Nanobody mutations against a bacterial nuclear transport factor 2 family protein

This site poses a problem of mixed chemistry: its strands and loops set aromatic rings among acidic and basic side chains. A binder must cover the nonpolar surfaces without stranding charges or backbone polar groups away from water. The target is a bacterial nuclear transport factor 2 family protein, and the binder is a 115-residue nanobody.

Target sequence: MSEVEIPEPVASFVDAVNRHDDAAFLDAFTENGVVDDWGRSFAGRAAIKGWSDVEFIGSRGVLTPEEVAVSGDTVTVVGDWRSNHANGRSKFVFEVDGDRLAKMTIREG

Starting nanobody: QLQLVESGGGLVQAGGSMRLSCAASRNIDKFMMGWHRQAPGKQRELVAKILESQTGYADSVKGRFTISRDNTKNTVYLQMNSLKVEDTAVYYCAAVEVGSPEEYWGQGTQVTVSS

Co-folded model of the target and the binder:
């Protein structure tokens, strides 16, 4: 686990999620950022906040990374997700735009 | 508008099996489908979900429950094996069209597992 190195800005994002820091979580996305949760699409920070308050930050989720892959501006993190809403091995695909995230896609790990 | 109708619930002894069905009012090819359950006095929890060939399960049901779909019949199934008393709940079918935050829910079907 200590060997799993996550590049910025994704590393800081994961830390914000695991601290349940709602403001840092939202700020990590571009203004028009998108969360795709198993096909459910939430575009823009307001929509992301609505989803996150119930299912992500608000459910006090913790991601324990197990694998990281980087390809261009795409960072893929696979790990164990534990929350009050959903649990399981999950794959998080991040599309990075500078120091922010343009998109986070959640699928089966 | 998508309507979902669950069926197949009822009374079953612990250790038994039961199959739930969820009939959709139209084509479900582009939907993420799921089963949720709510036991008395508890919050509704996800049991299983399916998007195309990808499936996800709650830890409490892994290895015992199987979600599947038949898009030609617009139907989603939950096969429940090795049932436990703690599986007693109202089971709800849910659907989300890919690319949309909108969720559709059925009215639920009661599953009661007796010891």

All structures and outcomes here are computed rather than measured, so real binding may differ. Numbering is sequential along each chain, not by an antibody scheme. Mutations are always in the binder, whose variable loops are CDR1, CDR2 and CDR3. Each mutant is made from and compared with the template, the best design so far.

1. Problem: Explain whether the CDR3 mutant S100T gains or loses affinity compared with the starting template. Solution: It gains predicted affinity. S100 only grazes target G39, R40 and S41, whereas T100 forms a backbone-to-backbone hydrogen bond with S41. Threonine's branched side chain may favour a loop shape that allows this pairing. The mutant becomes the template.

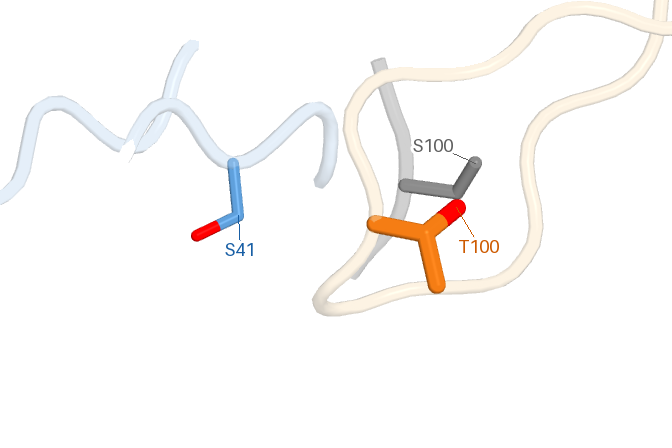
S100T beside target S41, with the old side chain gray, the new one orange and the target blue. In every panel, a dashed line is a polar contact in that particular model; the text follows the consensus of the predictions, so the two can differ.

2. Problem: Gain, loss or no change from L51F in CDR2? Solution: A large predicted loss. L51 rests against target W38 and R107, but the mutant has no reliable bound arrangement. A rigid aromatic ring may not fit the space that leucine fills. The template keeps L51.

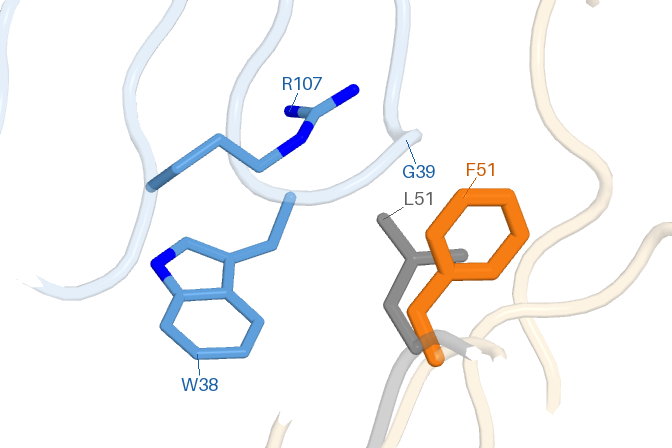
L51F overlaid on the template's pose, with target W38, G39 and R107.

3. Problem: Does the CDR1 mutant M32D bind more tightly than the template? Solution: No; predicted binding is far weaker. M32 lies against target W38 and R40, and with aspartate the binder cannot be placed with confidence. Although aspartate can pair with arginine, this spot probably needs methionine's flexible, nonpolar reach. M32 stays.

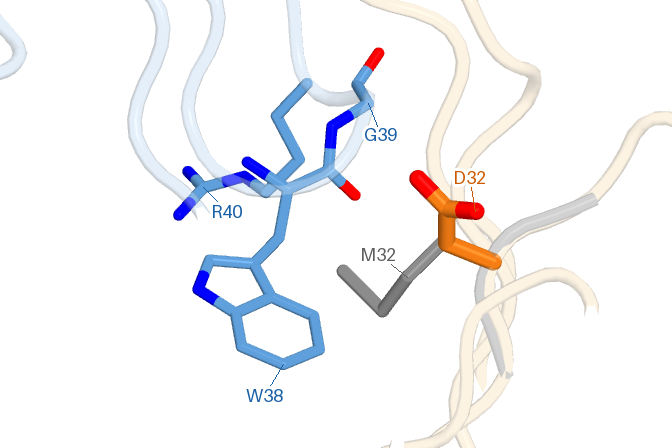
M32D overlaid on the template's pose, with target W38, G39 and R40.

4. Problem: Is P101L in CDR3 predicted to strengthen or weaken binding? Solution: Predicted to weaken it greatly. P101 sits against target F42, and the mutant's placement is uncertain. Leucine is also nonpolar, so proline's compact ring or its restraint on the backbone may be what matters. P101 stays.

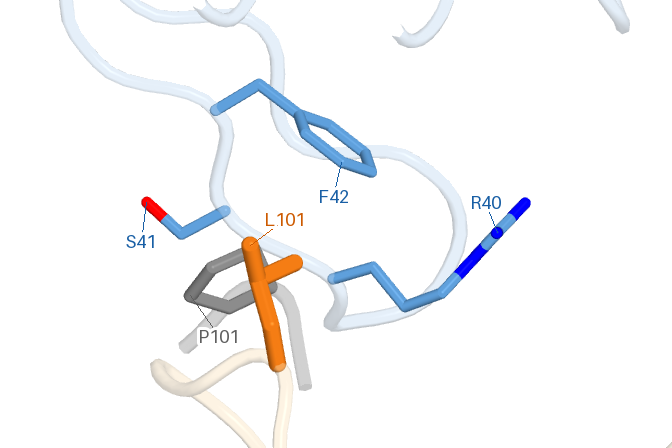
P101L near target R40, S41 and F42.

5. Problem: Would G56D/G99S be preferred over the template for engaging the target? Solution: No, the template is expected to bind far better and is kept. G56 in CDR2 brushes target W38, and G99 in CDR3 pairs its backbone with that of target G39. The mutant yields no dependable complex. That pairing might need glycine's flexibility, but either mutation could be responsible.

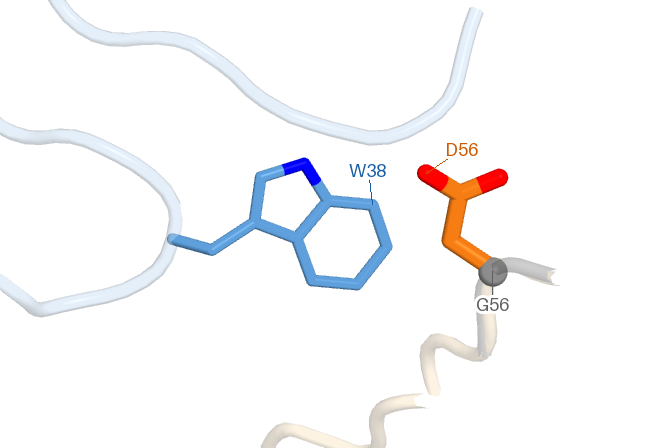
G56D overlaid on the template's pose, with target W38.

6. Problem: Characterise the effect of L51M on binding. Solution: Very unfavourable: modelled binding suffers badly. Leucine's packing against target W38 and R107 gives way to an uncertain pose. Methionine is similarly sized and nonpolar but unbranched, which suggests that shape matters here. The template is unchanged.

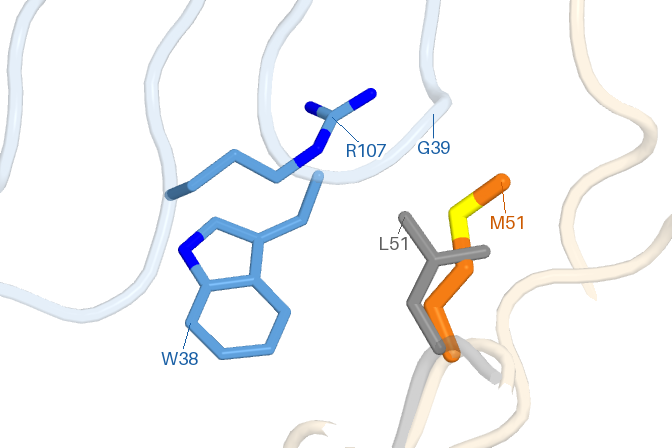
L51M overlaid on the template's pose, with target W38, G39 and R107.

7. Problem: Explain whether K49I/V98M/P101S gains or loses affinity. Solution: It loses much of its predicted affinity. In the template, K49 in CDR2 meets target W38, while V98 and P101 in CDR3 meet target G39 and F42, respectively. The mutant lacks a trustworthy pose, and the effects of the lost charge, longer side chain and missing proline ring cannot be separated. None is carried forward.

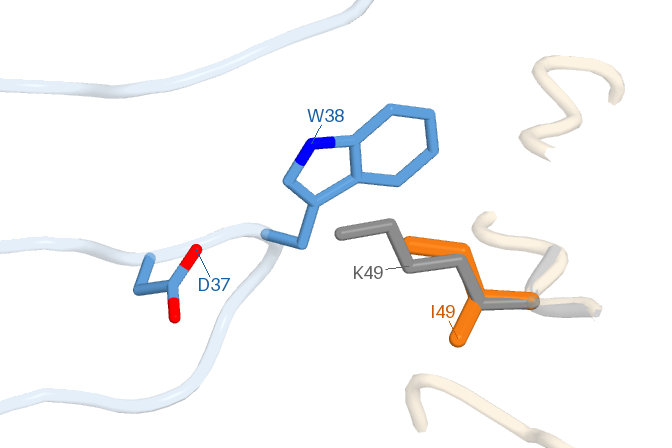
K49I overlaid on the template's pose, with target D37 and W38.

8. Problem: Gain, loss or no change from V96A in CDR3? Solution: A predicted loss. Both valine and alanine touch target R40, so the contacts do not explain the difference. Alanine may simply cover less of the arginine. The template stands.

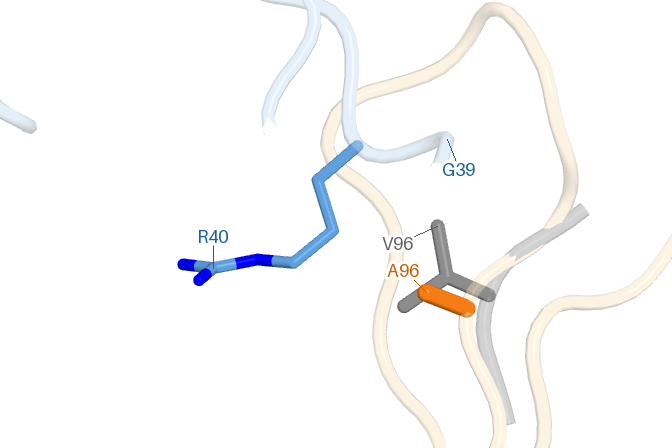
V96A near target G39 and R40.

9. Problem: Does M32A/L51Y/V98Q bind more tightly than the template? Solution: No; computed binding is far weaker. The template sets M32 against target W38 and R40, L51 against W38 and R107, and V98 against G39. Shortening the first, enlarging the second and making the third polar leaves no convincing complex and no single culprit. The mutant is dropped.

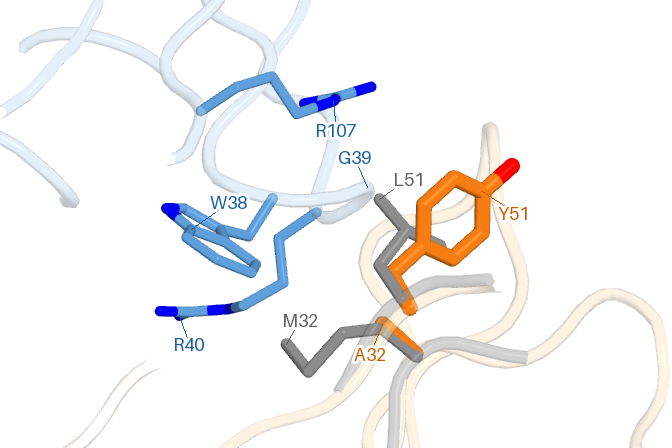
L51Y and M32A overlaid on the template's pose, with target W38, G39, R40 and R107.

10. Problem: Is L51Y alone predicted to strengthen or weaken binding? Solution: Predicted to weaken it severely. Replacing the leucine beside target W38 and R107 is enough by itself to leave the pose in doubt. Like phenylalanine, tyrosine probably has an unsuitable shape. L51 stays.

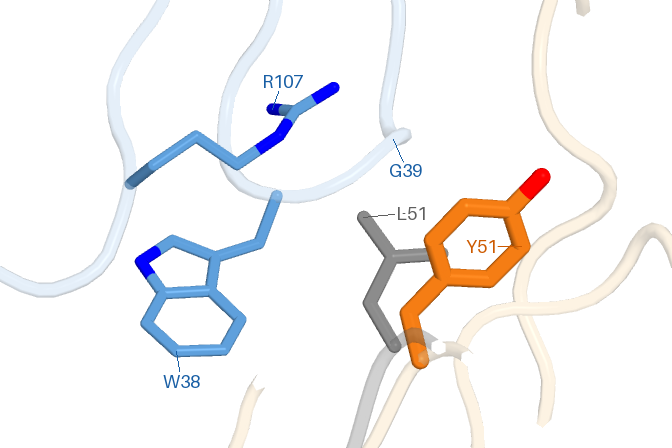
L51Y overlaid on the template's pose, with target W38, G39 and R107.

11. Problem: Would Q54S/T100S be preferred over the template? Solution: No, the template is predicted to bind far better and remains. Q54 in CDR2 leans on target W38 and R107 and hydrogen-bonds to the E108 backbone, while T100 pairs with target S41. The mutant cannot be reliably positioned. Since the starting design manages a pose with S100, serine's short reach at 54 probably contributes.

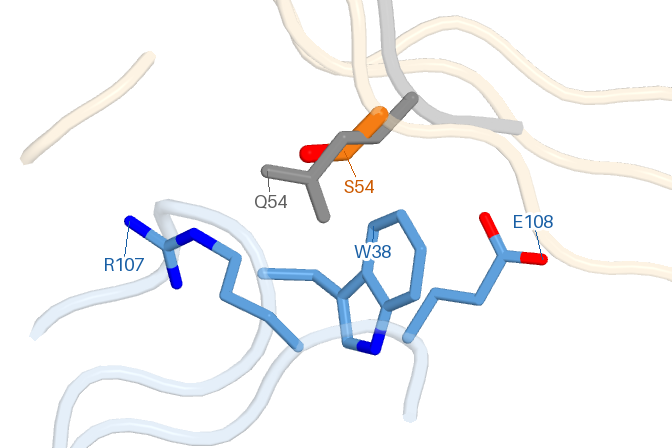
Q54S near target W38, R107 and E108.

12. Problem: Characterise the effect of M32W on binding. Solution: Strongly unfavourable: predicted binding falls steeply. Methionine fits against target W38 and R40, whereas tryptophan gives no well-defined complex. Its broad, rigid rings may crowd those residues. M32 stays.

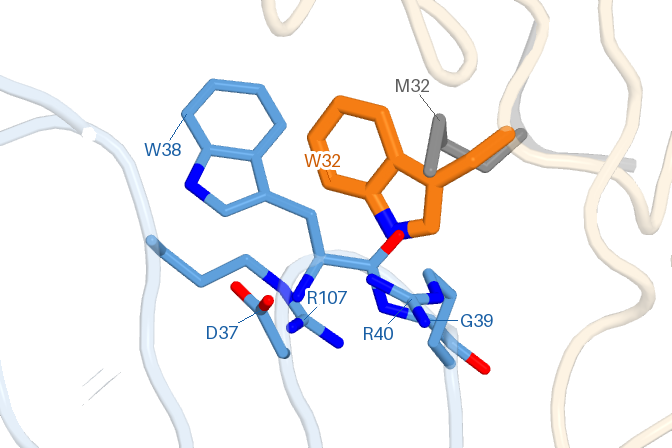
M32W overlaid on the template's pose, with target D37, W38, G39, R40 and R107.

13. Problem: Explain whether K49A/G56D/G99D gains or loses affinity. Solution: It loses heavily in predicted affinity. The template has K49 against target W38, G56 just reaching that ring, and G99 backbone-bonded to target G39. No credible pose emerges for the mutant. Lost packing, a restricted loop or extra negative charge near target D37 could each contribute. The template is retained.

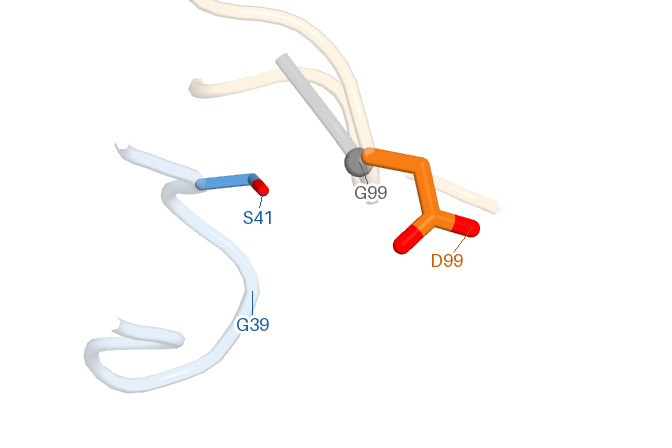
G99D overlaid on the template's pose, with target G39 and S41.

14. Problem: Gain, loss or no change from L51V? Solution: A large computed loss. L51 reaches target W38 and R107, but the shorter valine leaves the binding mode unresolved. With smaller, unbranched and aromatic replacements all faring poorly, a close fit to leucine's shape is the likely explanation. L51 stays.

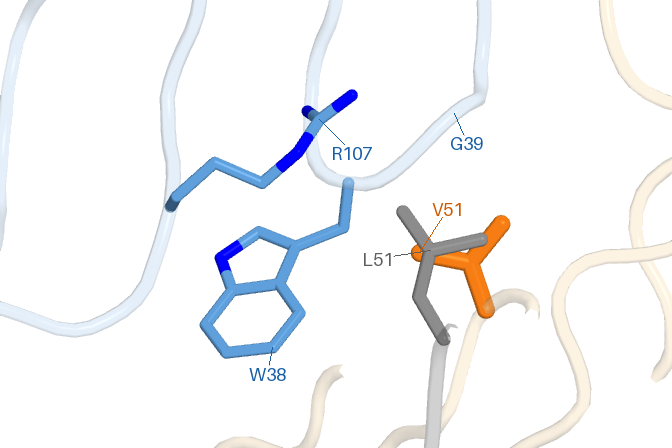
L51V near target W38, G39 and R107.

15. Problem: Does the CDR2 mutant G56E bind more tightly than the template? Solution: Yes, it is predicted to bind more tightly. Glycine scarcely reaches target W38, while glutamate lies against it. Its methylene groups may cover the ring while holding the charge clear. The shorter aspartate appears here only alongside other mutations, so the two acids cannot be compared directly. G56E joins the template.

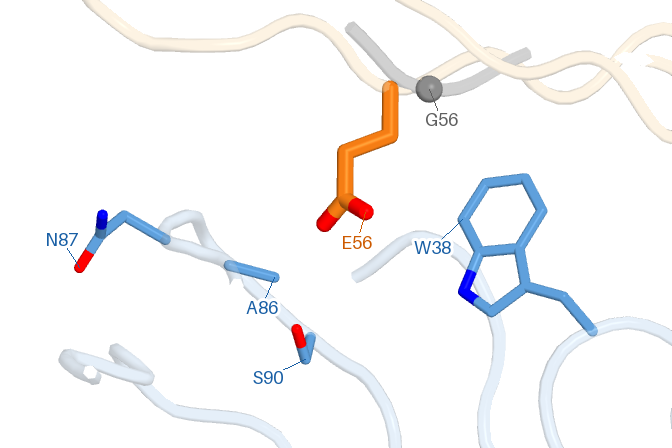
G56E near target W38, A86, N87 and S90.

16. Problem: Is T55V/V96A/E103M predicted to strengthen or weaken binding? Solution: Predicted to strengthen it. V55 in CDR2 keeps threonine's backbone hydrogen bond to target E108, and A96 still touches target R40. In CDR3, M103 gives up glutamate's salt bridge to R40 but continues to lie against it. Because V96A alone is unfavourable on an earlier template, the other mutations may compensate, perhaps through methionine covering the arginine's hydrocarbon stem. The contacts do not settle this. All three enter the template.

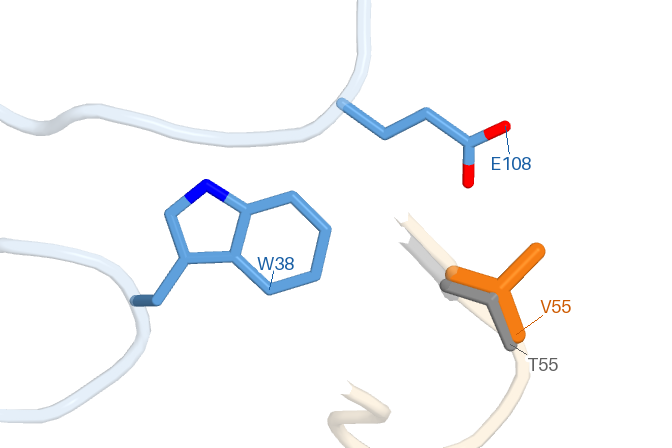
T55V near target W38 and E108.

17. Problem: Would the CDR2 mutant K49R/Q54R be preferred over the template? Solution: Yes, it is expected to bind better and becomes the template. Both positions stay against target W38. R49 adds a salt bridge to target D37. R54 trades glutamine's hydrogen bond to the target E108 backbone for a salt bridge with that residue, despite like charges nearby on target K91 and R107. Elsewhere, binder L46 gains a backbone pairing with target H85 and packing against A86, and binder E56 hydrogen-bonds to target S90. Binder L51 loses its contact with target R107, and V55 its bond to target E108. Arginine's reach may let the binder settle differently, but neither mutation can take sole credit.

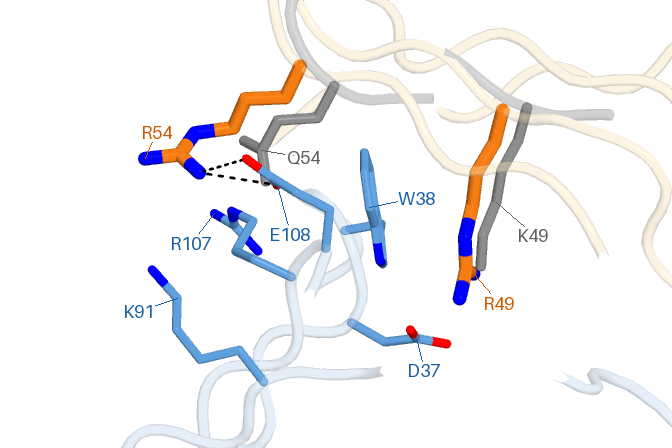
Q54R and K49R near target D37, W38, K91, R107 and E108.

The best design overall is K49R/Q54R/T55V/G56E/V96A/S100T/E103M. It is predicted to bind far better than the start, and its interface is modelled with confidence.

Final sequence: QLQLVESGGGLVQAGGSMRLSCAASRNIDKFMMGWHRQAPGKQRELVARILESRVEYADSVKGRFTISRDNTKNTVYLQMNSLKVEDTAVYYCAAAEVGTPEMYWGQGTQVTVSS

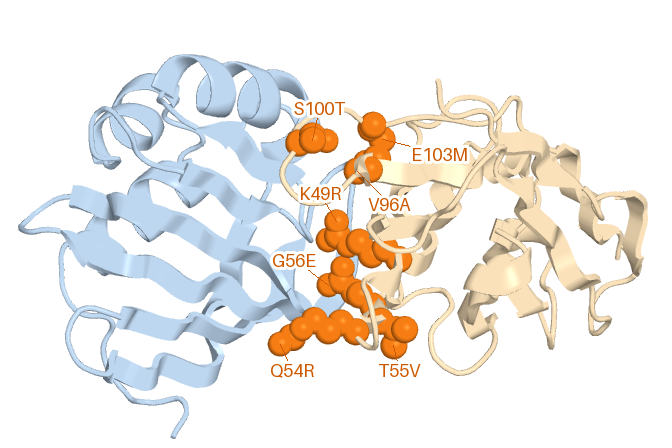
The whole final complex, with the target pale blue, the binder pale orange and side chains that differ from the start as orange spheres.

The predictions favour a binder that surrounds target W38 with nonaromatic side chains at 32, 49, 51, 54 and 56. Methionine suits 32 and leucine suits 51. The other three favour long side chains whose stems can cover the ring while their tips find polar partners: R49 with target D37, R54 with target E108, and E56 with target S90.

Along target G39 to F42, the predictions favour backbone pairing through binder G99 and T100, with P101 against F42. Target R40 is covered by the nonpolar binder residues M32, A96 and M103, although the last two are supported only together with V55. The binder's framework also takes part: L46 meets target H85 and A86, while D59 forms a salt bridge with target R82 and a backbone bond with N87.

The changes to avoid, according to these predictions, are aromatic, shorter or unbranched replacements for binder L51, aspartate or tryptophan at 32, loss of the proline at 101, and V96A on its own. Replacing G99 or shortening the side chains at 49 and 54 also looks risky, though that evidence comes only from combined mutations.